Fitting a nanobody to a helical face of a DUF982 protein

How does a binder cover a greasy patch that has charges scattered through it? That was the problem on this DUF982 domain-containing protein from a Neorhizobium species. The protein's helices display methionine, leucine and valine beside aspartate and arginine. Burying the first group is favorable, but burying the second is costly without polar partners. All structures and binding outcomes described here came from computational prediction, not from measurement.

The target sequence: MDNPKVATVKVRLPGEGAYRELTSIVDLADALMKEWPFEGSSPARYRARVKCLDAMNGLCGPEDARTAFIAACREAGIDFVSGWSVCLKRRSEF

The starting nanobody: QVQLVESGGGLVQAEGSLRLSCLVSGDTRVYFNVGWYRQAPGKQREFVARILLGRRIDYADSVRGRFTISKDNSKKTLYLQMGSLQPEDTAVYYCRLEVGDSYWGQGTQVTVSS

Predicted structure:
Amino acid sequence: MDNPKVATVKVRLPGEGAYRELTSIVDLADALMKEWPFEGSSPARYRARVKCLDAMNGLCGPEDARTAFIAACREAGIDFVSGWSVCLKRRSEF
Amino acid sequence: QVQLVESGGGLVQAEGSLRLSCLVSGDTRVYFNVGWYRQAPGKQREFVARILLGRRIDYADSVRGRFTISKDNSKKTLYLQMGSLQPEDTAVYYCRLEVGDSYWGQGTQVTVSS
Repeated sequence: MDNPKVATVKVRLPGEGAYRELTSIVDLADALMKEWPFEGSSPARYRARVKCLDAMNGLCGPEDARTAFIAACREAGIDFVSGWSVCLKRRSEF
Repeated sequence: QVQLVESGGGLVQAEGSLRLSCLVSGDTRVYFNVGWYRQAPGKQREFVARILLGRRIDYADSVRGRFTISKDNSKKTLYLQMGSLQPEDTAVYYCRLEVGDSYWGQGTQVTVSS
């Protein structure tokens, strides 16, 4: 209730050598705040932030925020792994 | 419509204390991020403290243990209690709020004399 759970997403943020596991809305929000240095403006990142807030307020399901988060990763080229989604990796430049 | 009004800045002696306030007008729901940043003359604005999704509190390493962020939802006010102040804490302190877009206050000057 205070921090809804989500199906695991593993992300490798720029400058980090290992994947970190994200299993809750707060985990997704923390990742969205830390090291997204690629763009000053990102429509998918904006939406992911709003969806995390909506999920905390009960305005959408936690899976909606997770889906928006994955879209933000795809837009920014951030390497991620989801349980039943396959990220098409082309090349990691960072 | 969101507006941020900071107050509580001023001149204080080294090792002193000061409490900053940020009045947030608008919706009373939990915001994505509310926090404090600061900018010293000639430097980039830097993170000080935040409350993420109303749940997680983070501090910059330089202030951890000396500063305390808190929020009073009934007063729609974000606080920064600053203790053990040093001259290097001298800066303009800004309140920041995010929903999707970011909003900034006007800033309040904190000056710590030695």

Residues are numbered sequentially along each chain, without an antibody numbering scheme. At the outset, the binder's CDR1 placed F32 against target M33 and R49. Its CDR2 lay across target V26, A29 and D30, and E98 in CDR3 formed a salt bridge with target R49. Mutations were always made in the binder, and each variant was compared with the template, meaning the best design up to that point.

We begin in CDR3 with V99Y and G100Y. Both original residues only grazed the target, around R49 and V50. Predicted affinity increased, and this variant became the template. Binder Y99 packed on target L53 and made a backbone hydrogen bond with R49, while binder Y100 covered target V50, L53 and D54 and hydrogen-bonded to D54 and Y46. Tyrosine plausibly suited this mixed surface because it offers both a ring and a hydroxyl.

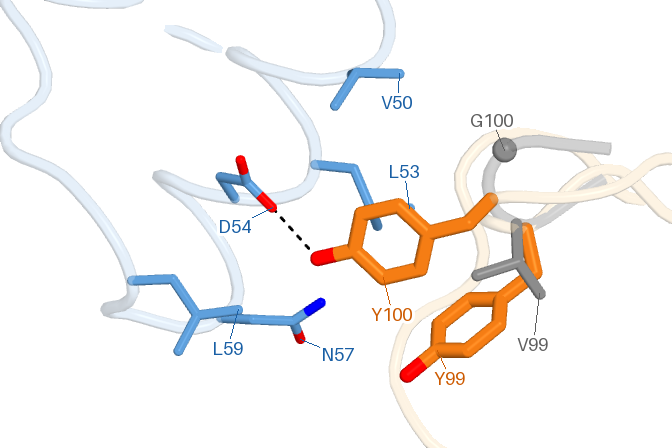
V99Y and G100Y near target V50, L53 and D54, with old side chains in gray, new ones in orange and target residues in blue. Here and below, any dashes link polar atoms that lie close in one sampled model; some don't hold up in repeat predictions, and the text doesn't count them.

Next came F32L with G54S. The phenylalanine had rested on target A29, M33 and R49, and the glycine had no stable contact. Predicted affinity fell sharply. The model could not place the binder reliably, so there were no new contacts to interpret.

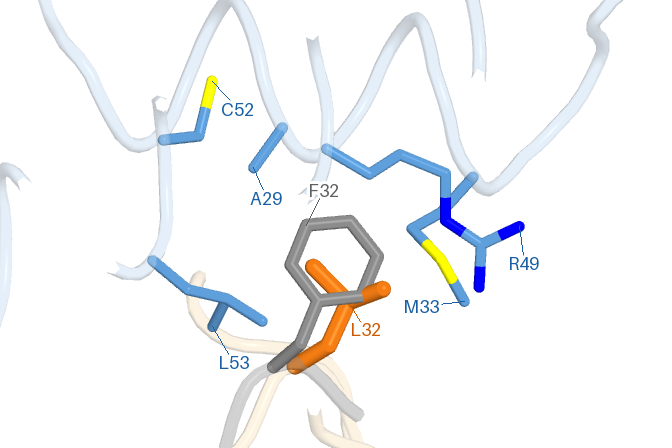
F32L beside target A29, M33 and R49.

N33A and S102D replaced an asparagine lying against target M33 and a serine that brushed target R49. This lowered predicted affinity. The alanine still met M33 and the aspartate formed a salt bridge with R49, but CDR2 lost contacts with target V26, D27 and D30, which may have outweighed the new charge pair.

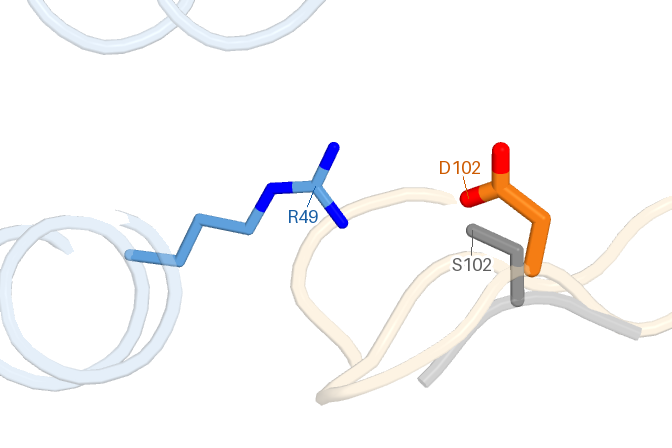
S102D and target R49, with the old binder superimposed on the new pose.

F32L was then paired with S102D, changing the ring on target A29, M33 and R49 and the serine near R49. A large decrease in predicted affinity followed, with no dependable pose. Removing the ring may have been costly in this template, though neither mutation was tested alone.

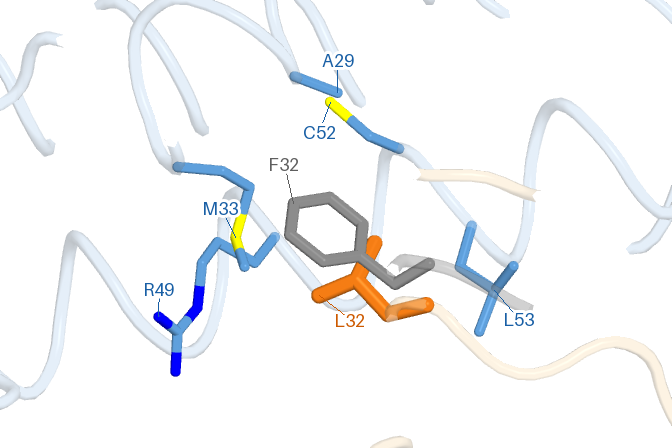
F32L among target M33, R49 and L53.

Another variant combined S102D with D58E. Binder D58 formed a salt bridge with target K34 but also sat near the like charge of target D30. Predicted affinity dropped steeply, and the binder's position was too uncertain to reveal why.

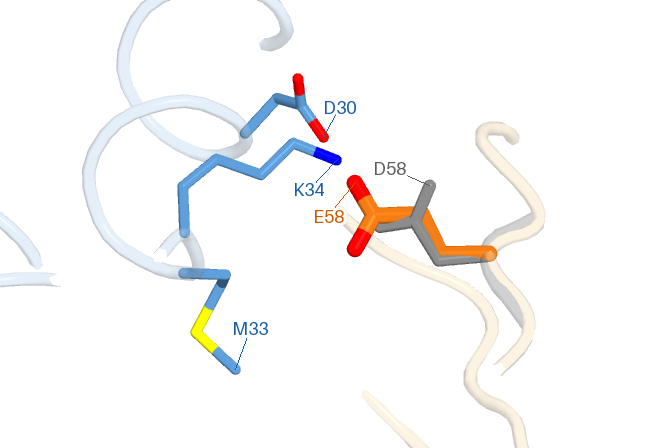
D58E near target D30 and K34, with the variant superimposed on the earlier pose.

L52V shortened a leucine packed on target A29, D30 and M33, while S102A altered the serine at the edge of target R49. Here too, predicted affinity decreased greatly. No convincing complex emerged, so the idea that valine was too short remained a guess.

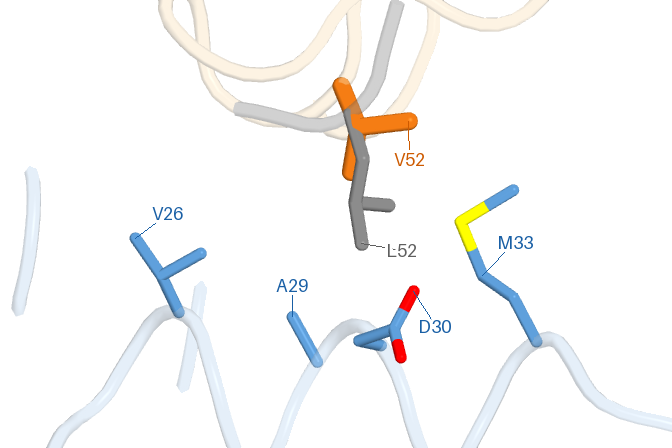
L52V facing target A29, D30 and M33.

F32I and R55I put isoleucine in place of the ring on target A29, M33 and R49 and an arginine against target D2 and V26. Predicted affinity was essentially unchanged. Binder I32 met target M33, R49 and L53, and binder I55 met target M1, N3, V26 and M56. Binder R50 and L52 lost their packing on target M33, so gains and losses may have canceled.

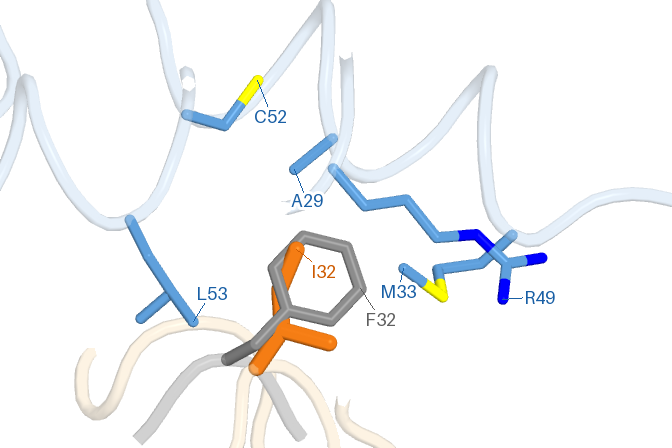
F32I alongside target M33, R49 and L53.

Three mutations then came together: F32L, N33A and G54S. The phenylalanine and asparagine both touched target M33, while the glycine had no lasting partner. Predicted affinity rose, making this the new template. Binder L32 packed on target M33, R49 and L53, binder A33 stayed on M33, and binder S54 hydrogen-bonded to target D30. Binder R50 also gained a hydrogen bond to the M33 backbone.

Notice that F32L and G54S had fared badly as a pair, and the only difference here was N33A. Yet N33A had decreased predicted affinity alongside S102D. Its benefit depended on context, perhaps because the smaller side chain let the altered loops settle around the methionine.

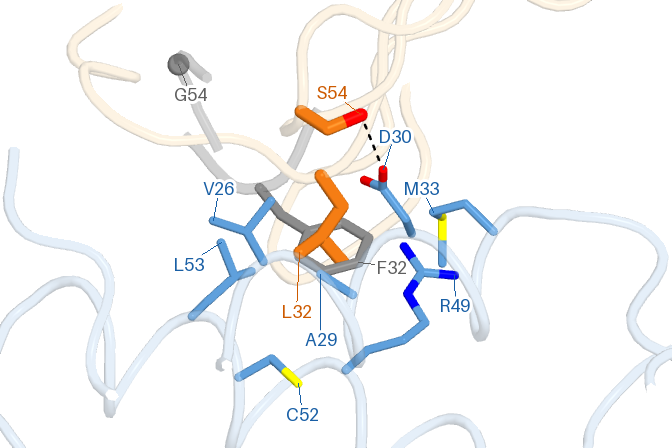
F32L and G54S near target D30, M33, R49 and L53.

On that template, T28V changed a threonine with no steady target contact, and D58E lengthened the aspartate paired with target K34. The result was an increase in predicted affinity, and both mutations were carried forward. Binder V28 stayed clear of the target, E58 kept the salt bridge, and Y100 packed against target D54. These modest changes did little to explain the gain, and D58E had earlier appeared in a much poorer variant.

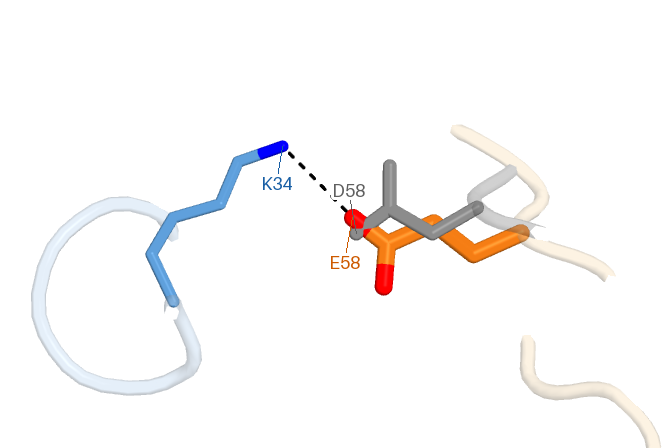
D58E beside target K34.

L52Y, L53T and R56Y reworked CDR2. Binder L52 had packed on target D30 and M33, binder L53 on target V26, and binder R56 stood near the positive charges of target R20 and K34. Predicted affinity declined. Both tyrosines reached target K34, but the threonine only skimmed the surface, and binder R50 lost its hydrogen bond to target M33. Weaker nonpolar coverage around V26 was one possible cause.

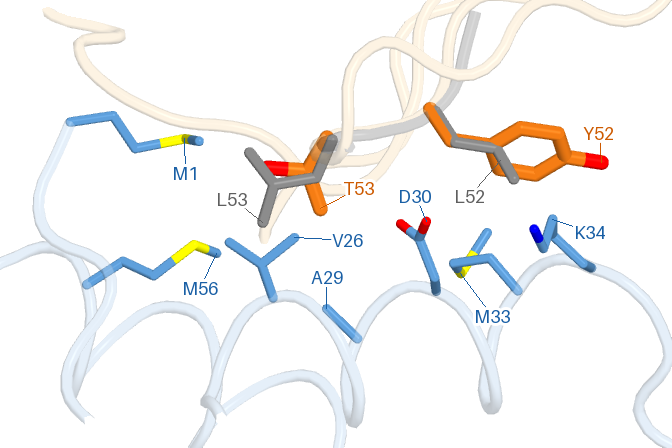
L52Y and L53T near target V26, D30, M33 and K34.

R56S replaced that same arginine, in a variant that also carried Y100W and D101E. The tyrosine had covered target V50 and L53 and hydrogen-bonded to D54 and N57, and the aspartate had hydrogen-bonded to target Y46. The combination decreased predicted affinity. Tryptophan kept much of the packing and a bond to D54, but lost those to N57 and the D54 backbone. The serine made little contact and the glutamate had none that lasted, so lost hydrogen bonds probably contributed.

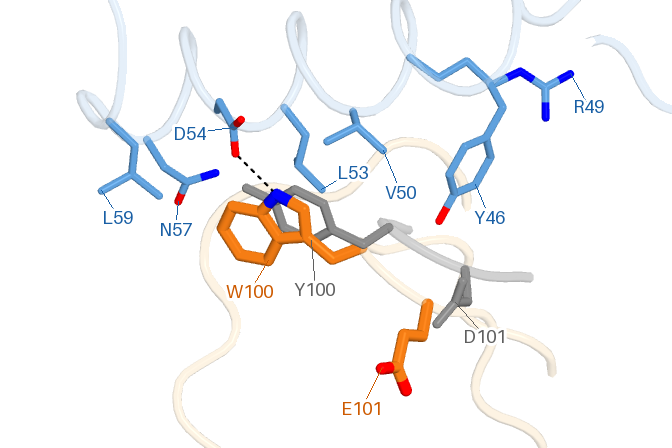
Y100W and D101E near target Y46, V50, D54 and N57.

V34I changed a residue with no steady target contact, and S102D again replaced the serine skirting target R49. Predicted affinity held about level, and the template stayed. Neither new side chain engaged the target appreciably, and the hydrogen bonds nearby merely shifted.

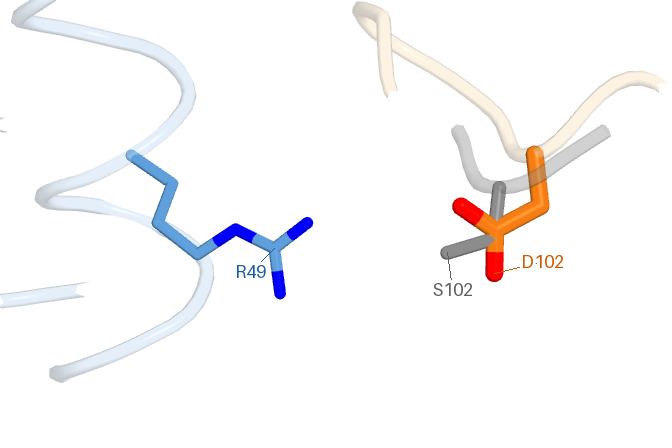
S102D next to target R49.

S102D was next joined by Y100G, which stripped away the ring lying on target V50, L53 and D54. Predicted affinity went down. The glycine scarcely reached the helix and the aspartate found no partner. Because S102D had just been tolerated in this template, the missing tyrosine was the likelier cause.

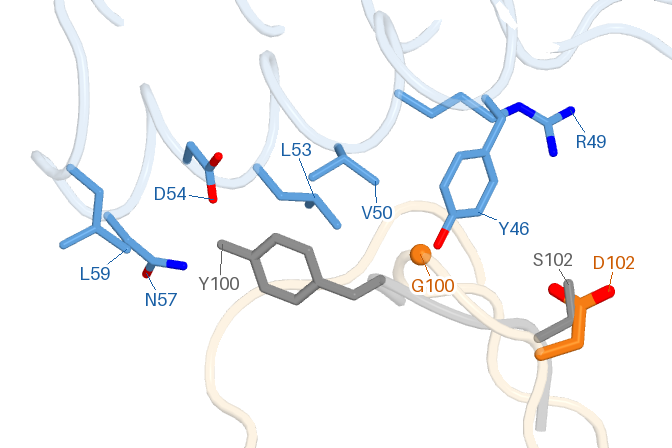
Y100G and S102D near target R49, V50, L53 and D54.

R29K, R56S and S102D changed three peripheral residues, which had grazed target N57, approached target R20 and K34, and brushed target R49, respectively. There was no real change in predicted affinity. None of the replacements made a firm contact. Removing the apparent repulsion at binder position 56 brought no net gain, perhaps because flexible, exposed charges can avoid each other.

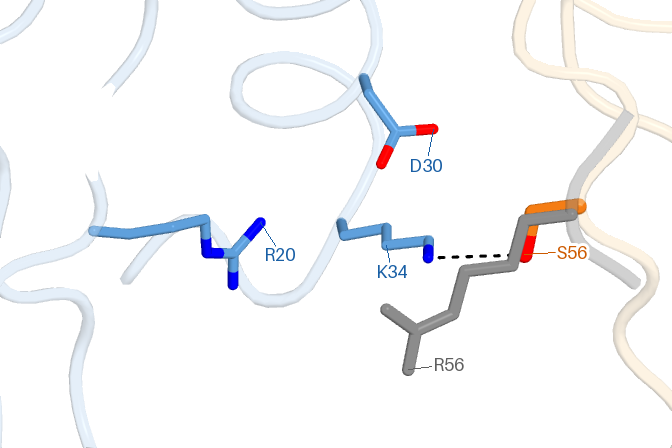
R56S near target R20, D30 and K34.

Y31D replaced a tyrosine in slight contact with target L53, and E58S removed the partner of target K34. Predicted affinity decreased markedly. Neither new residue held the target, and hydrogen bonds from binder R50 and D101 disappeared too. The lost salt bridge was a plausible cause, but the tyrosine might also have supported CDR1.

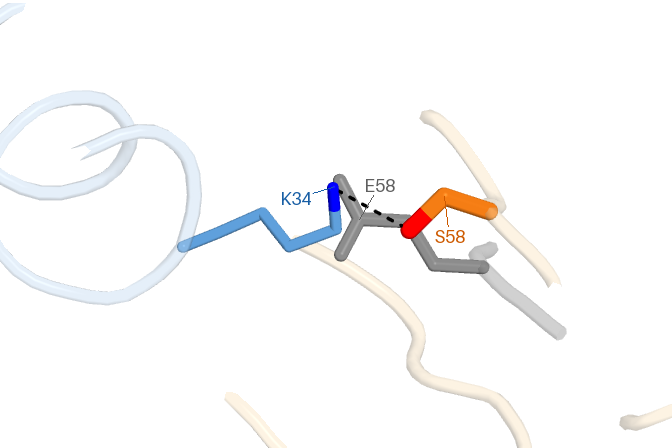
E58S opposite target K34.

L32T and R50E changed two residues on target M33. The leucine also packed on target R49 and L53, and the arginine hydrogen-bonded to the M33 backbone. The loss in predicted affinity was large. Threonine kept the leucine's partners and added a hydrogen bond to R49, but glutamate made no steady contact, and binder L52 left M33. Uncovering the methionine and placing an acid near target D30 could both have hurt.

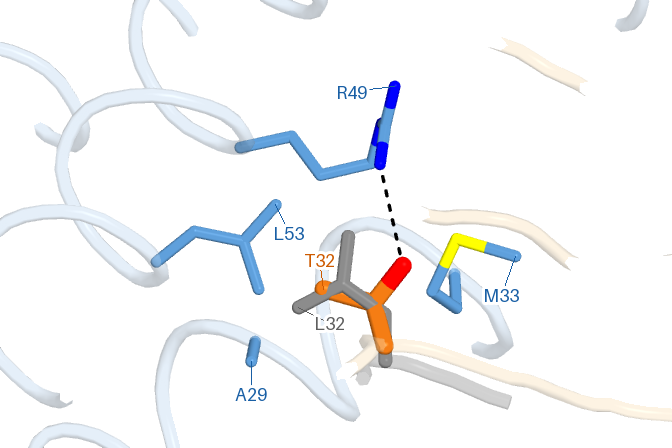
L32T with target M33, R49 and L53.

E98D shortened the glutamate that packed on target M33 and paired with R49, while Y100N replaced the tyrosine on target V50, L53 and D54. Predicted affinity came out lower. The aspartate preserved both contacts, whereas the asparagine hardly touched the helix. This again suggested that binder position 100 needed reach as well as polarity.

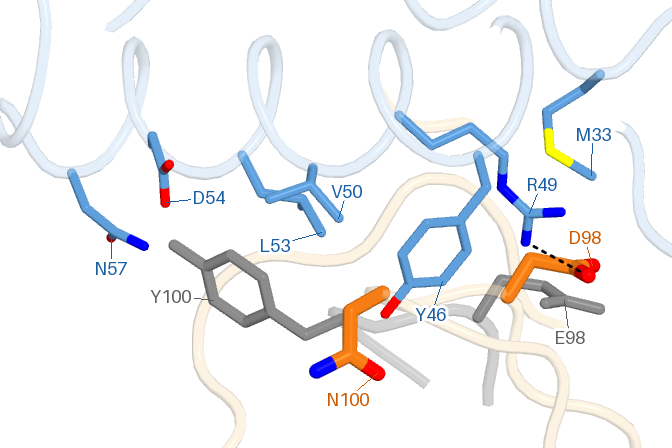
E98D and Y100N near target M33, R49, V50 and D54.

L32R, R50L and L52F altered three binder residues that all packed on target M33. Predicted affinity plunged, and no reliable pose was found. Adding a charge near target R49, removing a hydrogen bond donor and introducing a bulky ring were all possible causes.

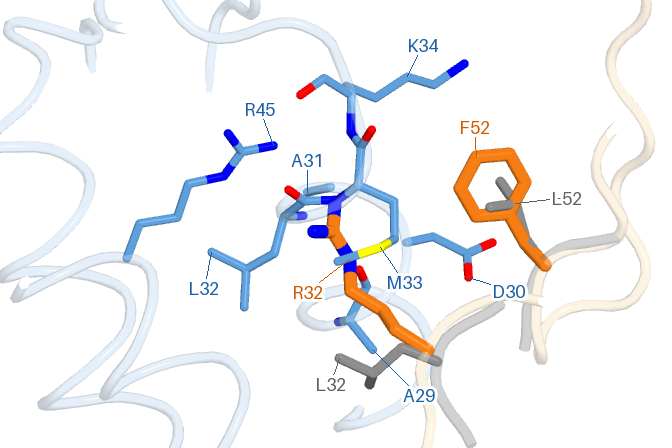
L32R and L52F around target D30, M33 and K34, with the variant superimposed on the earlier pose.

The best design overall was therefore the template carrying T28V, F32L, N33A, G54S, D58E, V99Y and G100Y. Its predicted affinity was far higher than that of the starting nanobody, and its interface was modelled with confidence.

Its sequence: QVQLVESGGGLVQAEGSLRLSCLVSGDVRVYLAVGWYRQAPGKQREFVARILLSRRIEYADSVRGRFTISKDNSKKTLYLQMGSLQPEDTAVYYCRLEYYDSYWGQGTQVTVSS

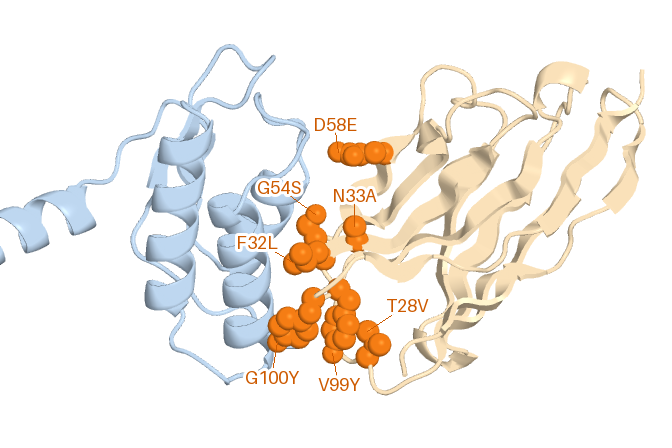
The whole final complex, with the target in pale blue, the binder in pale orange and the side chains that differ from the start as orange spheres.

So what does this target want? The predictions favored surrounding target M33 with binder L32, A33, R50, L52 and E98, with the leucine at 32 succeeding only alongside the small alanine at 33. They favored leucine at binder position 53 against target V26, and tyrosines at binder positions 99 and 100 over the helix bearing target L53. Around that packing, the preferred design offered polar partners: binder S54 for target D30, E58 for K34, E98 for R49, Y100 for D54 and N57, and D101 for Y46.

The predictions argued against replacing binder Y100 or L52, removing the acid at 58, or giving up the arginine at 50, while an extra acid at 102 brought no evident benefit. Since the mutations came in groups, these are preferences among combinations. What they favored was a well-covered nonpolar patch, with hydrogen bonds and opposite charges placed around it.